# Design review: a minibinder against a cyanobacterial DUF433 protein

A tryptophan on one of the target's helices marked this site, which also took in hydrophobic side chains, a glycine-rich loop and a long acidic stretch. The target was a DUF433 domain-containing protein from Cyanophyceae, and the binder was a three-helix, 64-residue minibinder. All structures were predicted, and each outcome came from comparing computed interfaces, not from measurement.

Target sequence: MNAKLVESLVQAIESLPPEDYALFQEQLATRSVQKTPGVCGGHARIRSTRIPIWTLISLQHQGADDNELLHNFPGLTPSDLTVARAYYASHAEEIDSAIADIHDSEVPGEEEKTSQILTITQN

Starting binder sequence: QKIFIKLFLMMMRMIRKTKNEKLMNEYIEDFLSIFSESFGVSKKSPQMKAYRKEFEKLKKEVLQ

Backbone model:
């Protein structure tokens, strides 16, 4: 953790004139979700992470709570999960379509095979 | 954890869904990065190599 860097950034942001502060907030919000060719298949992702929003929403639909998500995705913050839910609320068709496409690819027996792979490799 | 089973299944389904090898390679690298960080191990660890082997096997099957 680089507390001195963080303090410097806060001081810089606090010194902005009102119109520049508003621009900063708008640009930060725009960067909270990114779509980049070649990363995550172009799907919406959290900030610059390789974690697609549809993945987070799908896991939540399957019963994962915020604590479980934050524990298993160490690059995420609680605000990232808030952003993911807000994005889903305003882009439900996009996200639901991505999730549905994955369900159409289901193959019998893959859950059992996957459990075997994970069991064998966890010593 | 059940989350890792779900992630692995979703990754396998993404590979089967796409018909583009370049996208398959992107998905494999993206998910291996997630798993590596989640387990706190290198991508070169035996665990990550085993996962890569399974994903590469699936990729070959889909492309045939």
């Amino acid at each position: 953790m680089n507390a001195k860097l963080v303090e410097s950034l806060v001081q810089a942001i606090e010194s902005l004139p009102p119109e520049d502060y508003a621009l900063f907030q708008e640009q930060l919000a725009t960067r909270s979700v990114q779509k980049t060719p070649g990363v995550c298949g172009g799907h919406a992702r959290i900030r610059s992470t390789r974690i697609p929003i549809w993945t987070l929403i799908s896991l939540q639909h399957q019963g994962a709570d915020d604590n479980e998500l934050l524990h298993n995705f160490p690059g995420l913050t609680p605000s990232d999960l808030t952003v993911a839910r807000a994005y889903y609320a305003s882009h439900a068709e996009e996200i639901d379509s991505a999730i549905a496409d994955i369900h159409d690819s289901e193959v019998p027996g893959e859950e059992e095979k996957t459990s075997q792979i994970l069991t064998i490799t966890q010593n | 954890q059940k989350i890792f089973i779900k992630l692995f299944l979703m990754m396998m389904r993404m590979i089967r869904k796409t018909k583009n090898e370049k996208l398959m390679n992107e998905y494999i690298e993206d998910f291996l990065s997630i798993f590596s960080e989640s387990f706190g191990v290198s991508k070169k660890s035996p665990q990550m190599k085993a996962y890569r082997k399974e994903f590469e096997k699936l990729k070959k099957e889909v492309l045939q």

Each design was built on the best binder up to that point, called the parent sequence.

## L9N

The L9N replacement was predicted to be neutral for binding and was not kept. On binder helix 1, Leu9 had rested against target Glu110, Glu111 and Thr114. Asparagine lost Glu111 but hydrogen-bonded to Thr114, perhaps an even trade on this polar surface.

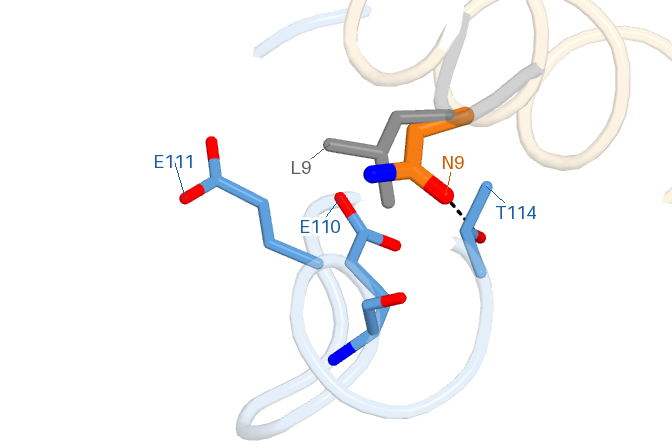
L9N, with the old side chain gray, the new one orange, and target Glu110, Glu111 and Thr114 blue. Dashes in these pictures mark polar contacts in a single prediction; the text follows the consensus of the predictions, so the two can differ.

## M14K

With M14K, the binder's modelled hold on the target tightened greatly, and this became the parent sequence. Lysine kept methionine's contacts from helix 1 to target Trp54 and Ile102, adding a salt bridge to Asp101 and a hydrogen bond to the Ala98 backbone. Its hydrocarbon stem and charged tip apparently suited this boundary between hydrophobic and acidic surfaces.

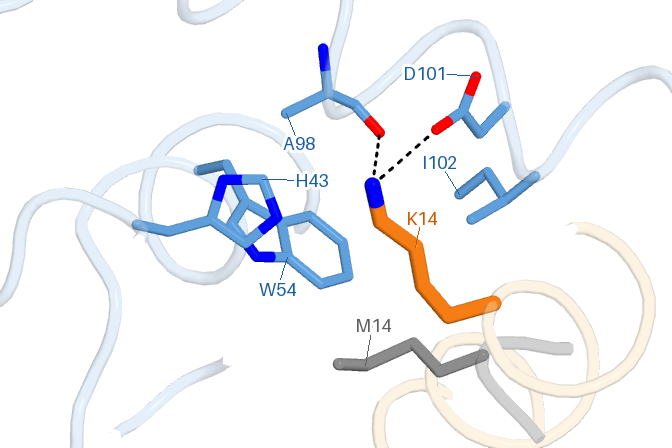
M14K among target His43, Trp54, Ala98, Asp101 and Ile102.

## D30T

Versus the parent sequence, D30T was predicted to be the stronger binder and was carried forward. This helix 2 position exchanged a salt bridge with target Arg50 for contact with Pro52, while binder Tyr27 gained a hydrogen bond to target His43. Threonine's methyl group may have suited the proline ring.

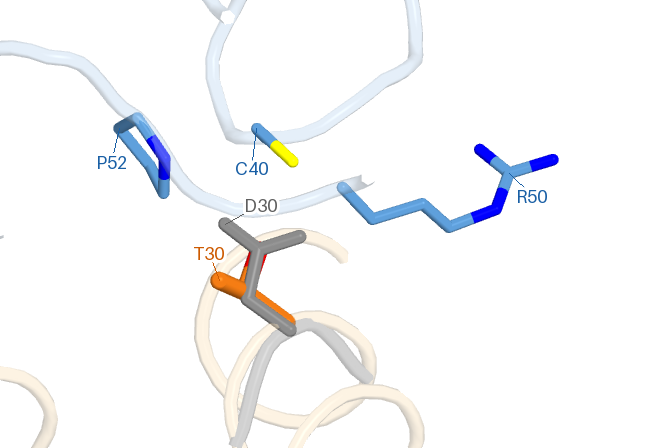
D30T beside target Cys40, Arg50 and Pro52.

## I5K + M11Y + M12L

If tested, I5K + M11Y + M12L would be expected to come out level with the parent sequence, which stayed in place. On helix 1, Lys5 and Tyr11 added hydrogen bonds to target Ser115 and Thr55 respectively, while Leu12 largely withdrew from target Glu110. Gains and losses may have cancelled.

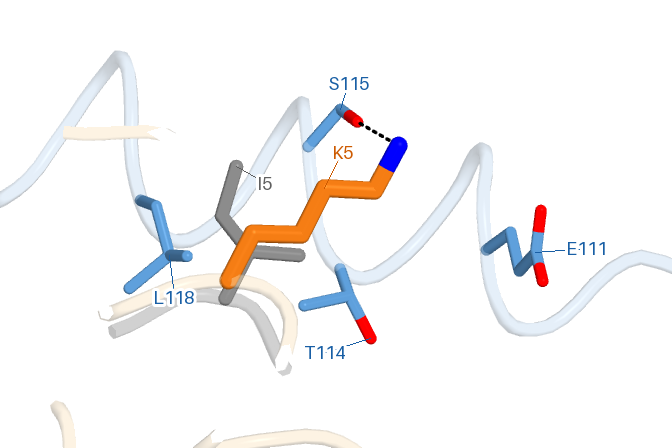
I5K with target Glu111, Thr114, Ser115 and Leu118.

## F4N + R13K + K17A

The computed verdict on F4N + R13K + K17A was strongly destabilizing for binding, and the design was dropped. Along binder helix 1, Asn4 lost target Phe73, Lys13 bridged to Glu106 but no longer Glu110, and Ala17 gave up the Asp104 salt bridge. Reduced charge pairing was a plausible cause, though no replacement was isolated.

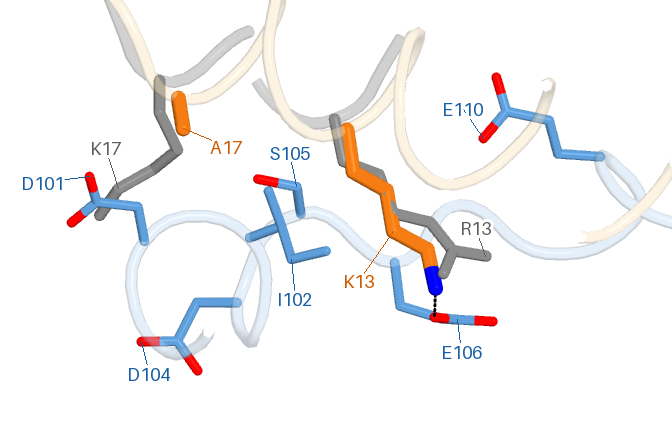
R13K and K17A facing target Asp101, Asp104, Glu106 and Glu110.

## Y51A

With Y51A, the predicted hold loosened, so tyrosine stayed. From binder helix 3, Tyr51 had covered target Ile117, Leu118 and Thr121 and hydrogen-bonded to the threonine. Alanine only grazed Leu118, presumably too short to fill the patch.

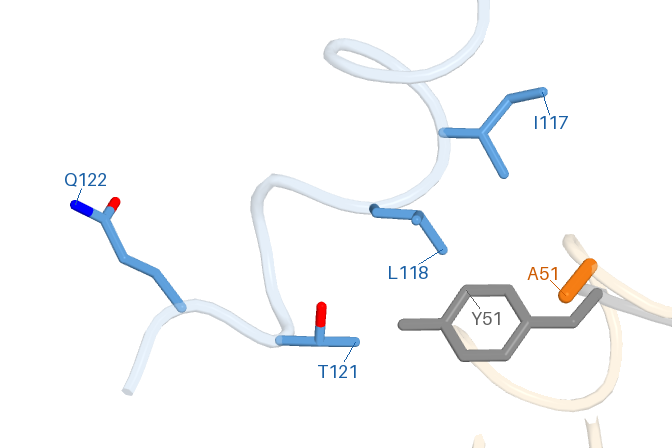
Y51A beside target Ile117, Leu118, Thr121 and Gln122.

## F4V + I5L + E26R

Against the parent sequence, F4V + I5L + E26R was predicted to bind far more weakly and was discarded. Binder Phe4 had met target Asn72 and Phe73, Ile5 had met Thr114, Ser115 and Leu118, and Glu26 on helix 2 had hydrogen-bonded to the Gly41 backbone. The altered binder could not be placed reliably, leaving the cause unresolved.

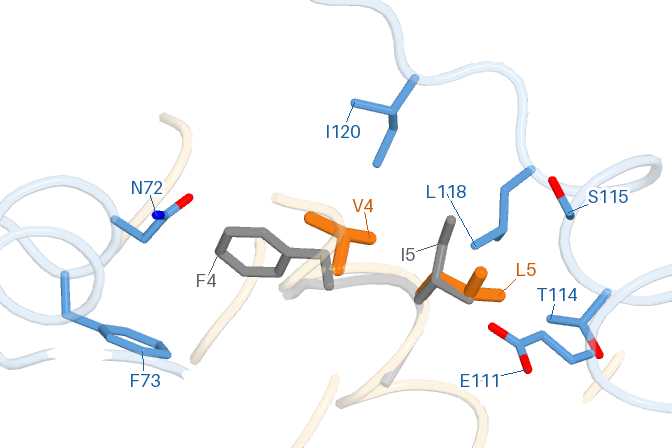
F4V and I5L with target Asn72, Phe73, Thr114, Ser115 and Leu118.

## R16H

In a test, R16H would be expected to fall far behind the parent sequence, so arginine remained. On helix 1, Arg16 had paired with target Glu110 and hydrogen-bonded to the Ser105 backbone. Histidine bonded to the Glu106 backbone instead and lost the salt bridge, probably because it is shorter and mostly uncharged.

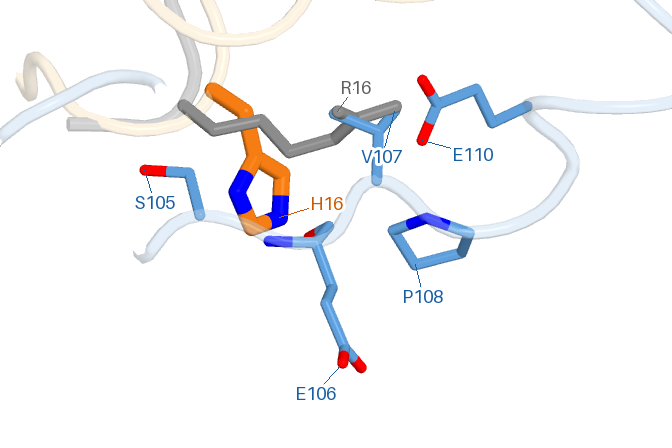
R16H near target Ser105, Glu106, Val107 and Glu110.

## Q1T + F4L + S33E

The Q1T + F4L + S33E design was computed to be strongly destabilizing for binding and was set aside. Binder Glu33 on helix 2 gained a salt bridge to target Arg50, and terminal Thr1 remained marginal. Leu4 lost target Asn72 and only brushed Phe73. These contacts did not clearly explain so large a drop.

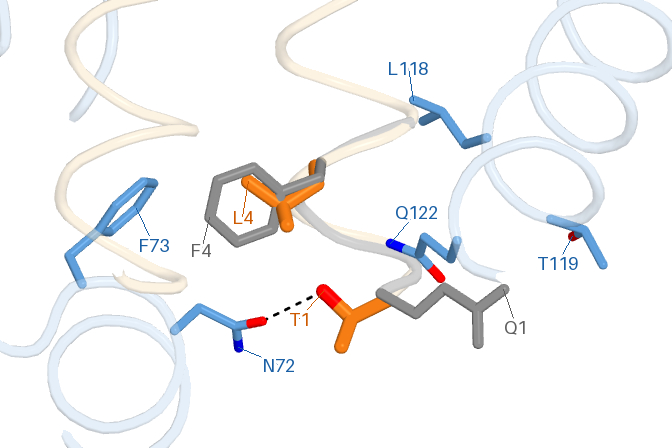
Q1T and F4L with target Asn72, Phe73, Leu118, Thr119 and Gln122.

## R13L

With R13L, the modelled hold loosened sharply, and arginine was retained. Binder Arg13 had lain against target Ile102 and Ser105 while bridging to Glu106 and Glu110. The leucine design had no dependable placement, but removing a positive charge from this acidic surface was a likely cause.

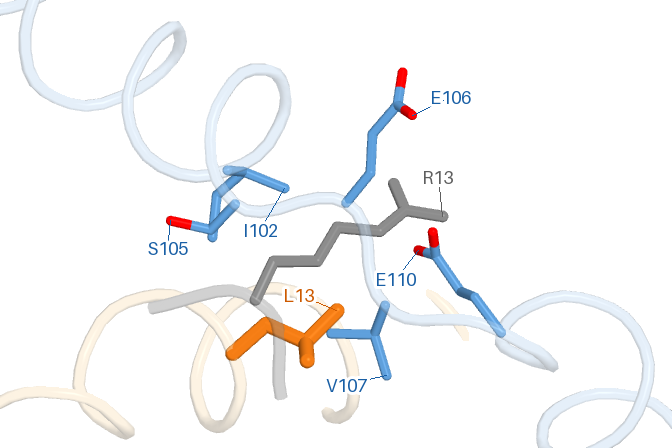
R13L with target Ile102, Ser105, Glu106 and Glu110.

## F35L

Compared with the parent sequence, F35L was the weaker predicted binder and was not kept. Phe35 on helix 2 had touched target Gln122, whereas leucine found no consistent partner. Several helix 1 contacts also disappeared, including binder Met11 with target Trp54, so the ring may have helped position the binder's helices.

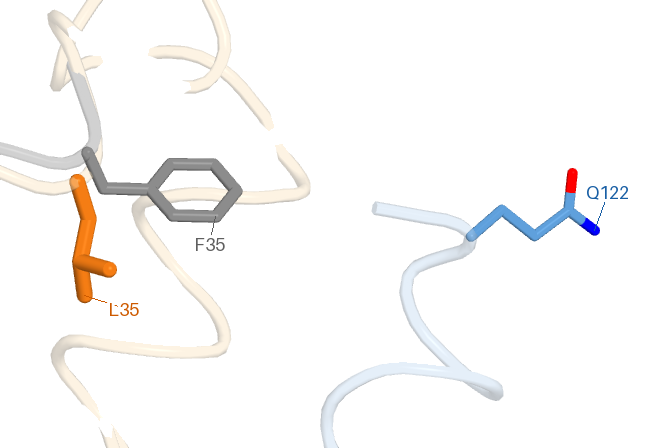
F35L beside target Gln122.

## K17W + L23Y + E26N

If tested, K17W + L23Y + E26N would be expected to trail the parent sequence by a wide margin, and it went no further. Binder Trp17 hydrogen-bonded to target Asp101 but lacked the Asp104 salt bridge. On helix 2, Tyr23 drew back from target Gly41, and Asn26 lost the hydrogen bond to that glycine's backbone. Any of these could have contributed.

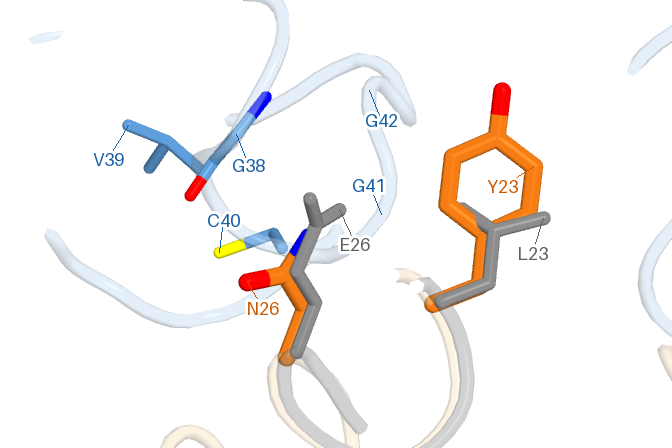
L23Y and E26N along the target loop from Gly38 to Gly42.

## F4M + I5K + S38R

The predicted verdict on F4M + I5K + S38R was stabilizing for binding, and it became the parent sequence. On helix 2, Ser38 had hydrogen-bonded to the backbone of target Asn72. Arginine lay along His71, Asn72 and Pro74, bonding to both the backbone and side chain of His71. Binder Lys5 traded hydrophobic contacts for target Glu111 and a hydrogen bond to Ser115, while Met4 lost Phe73 and only skimmed the surface. This design alone could not apportion credit.

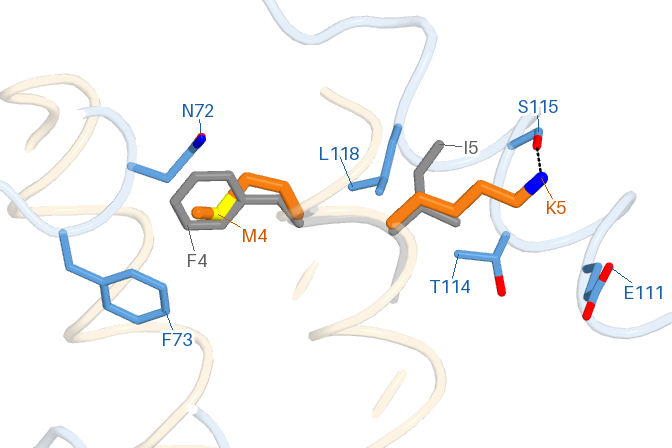
F4M and I5K with target Asn72, Phe73, Glu111, Ser115 and Leu118.

## M10I

With M10I, the computed hold loosened, so methionine stayed. From helix 1, Met10 had reached target Trp54, Thr55 and Leu59. Isoleucine kept Trp54 and met Ile102 but lost the other two, suggesting that a longer, unbranched chain fitted better.

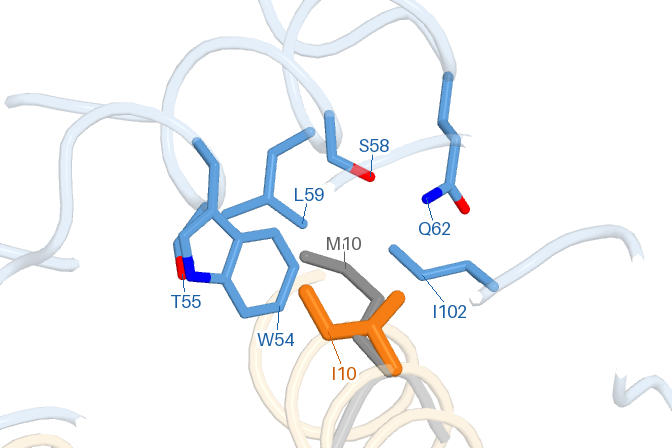
M10I among target Trp54, Thr55, Leu59 and Ile102.

## R38S

Versus the parent sequence, the R38S reversion was predicted to bind more weakly and was rejected. Serine touched target Phe73 but lost the hydrogen bonds to His71 and the contacts with Asn72 and Pro74. This isolated binder Arg38 as a contributor to the earlier gain, probably through its reach.

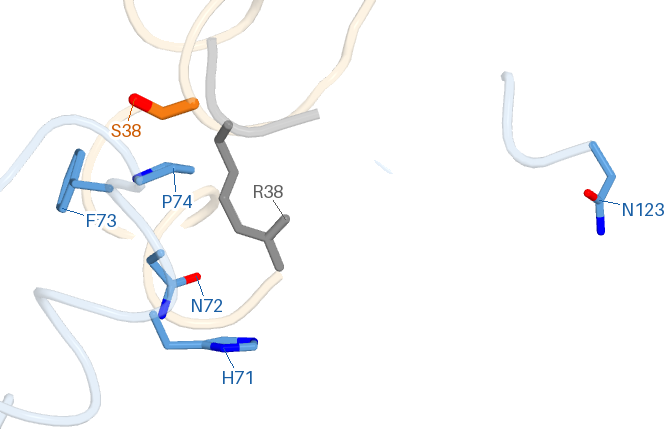
R38S beside target His71, Asn72, Phe73 and Pro74.

## K17R

A test of K17R would be expected to end level with the parent sequence, which kept its lysine. The salt bridge from this helix 1 position moved from target Asp104 to Asp101. Either basic side chain apparently served.

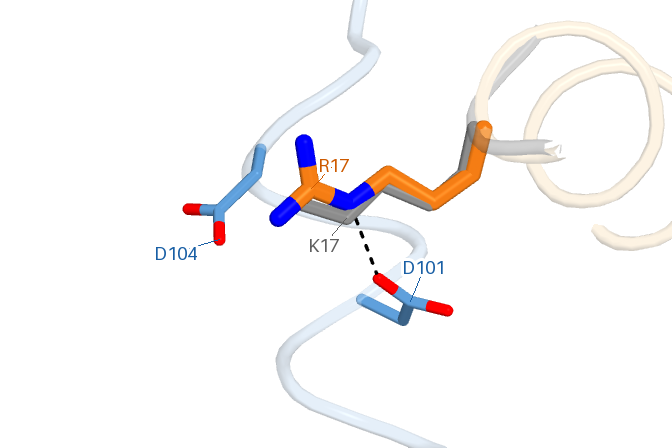
K17R facing target Asp101 and Asp104.

## T30H

The T30H replacement was computed to be strongly destabilizing for binding and was dropped. Histidine still met target Pro52, but binder Ile3, Lys14 and Glu26 lost packing against target Glu68, Ile102 and Gly41 respectively. The larger ring may have shifted the binder, although the local contact did not explain the result.

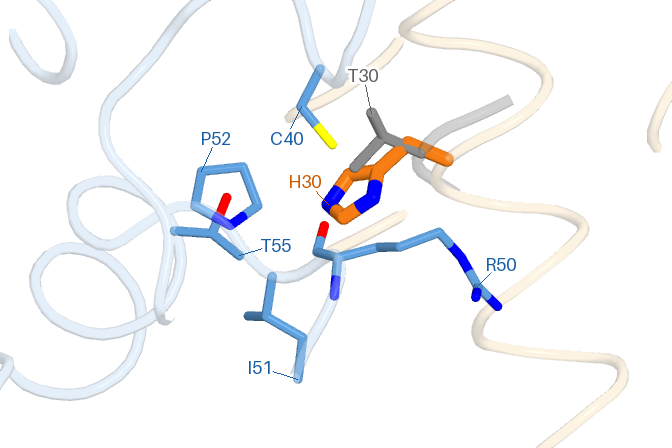
T30H with target Cys40, Arg50, Ile51, Pro52 and Thr55.

## L23R

With L23R, the predicted hold was essentially unchanged, and leucine stayed. Leu23 on helix 2 had rested on target Gly41, which arginine scarcely reached, so that contact seemed to matter little.

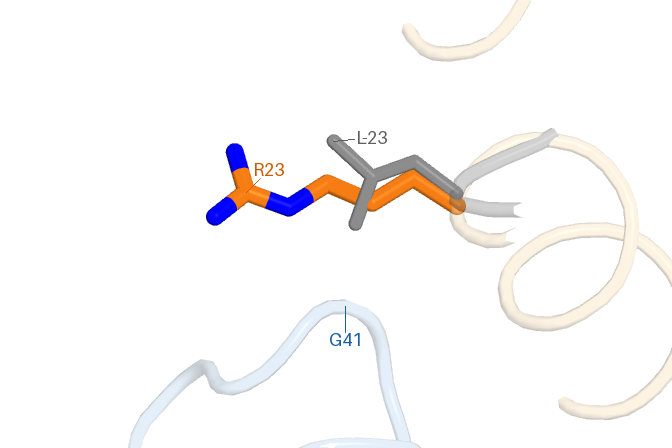
L23R beside target Gly41.

## F4M + I5K + M14K + D30T + S38R

The best design overall carried these five replacements. It was predicted to bind far better than the starting sequence, with a confidently modelled interface.

Final binder sequence: QKIMKKLFLMMMRKIRKTKNEKLMNEYIETFLSIFSERFGVSKKSPQMKAYRKEFEKLKKEVLQ

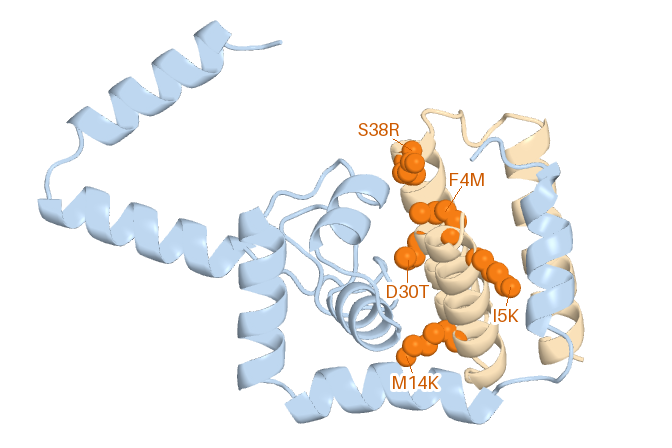
The final complex, with the target pale blue, the binder pale orange and the side chains changed from the start as orange spheres.

## What the predictions favored

The predictions favored long, positively charged side chains where binder helix 1 faced the target's acidic stretch from Asp101 to Glu111. That meant arginine at 13 and 16, lysine or arginine at 17, and lysine at 14, where it could also lie against target Trp54.

Elsewhere on the binder, they favored flexible methionine at 10 beside that tryptophan, compact threonine at 30 against target Pro52, and arginine at 38 reaching target His71. Aromatic rings were preferred at 35 and at 51, the latter covering target Ile117 and Leu118. Binder positions 9 and 23 each tolerated a polar replacement, while 4, 5 and 26 changed only in combinations and remained unresolved.

The changes to avoid, by these predictions, were removing the charge at 13 or 16, placing a bulky ring at 30, branching the chain at 10, and shrinking the side chains at 35, 38 or 51.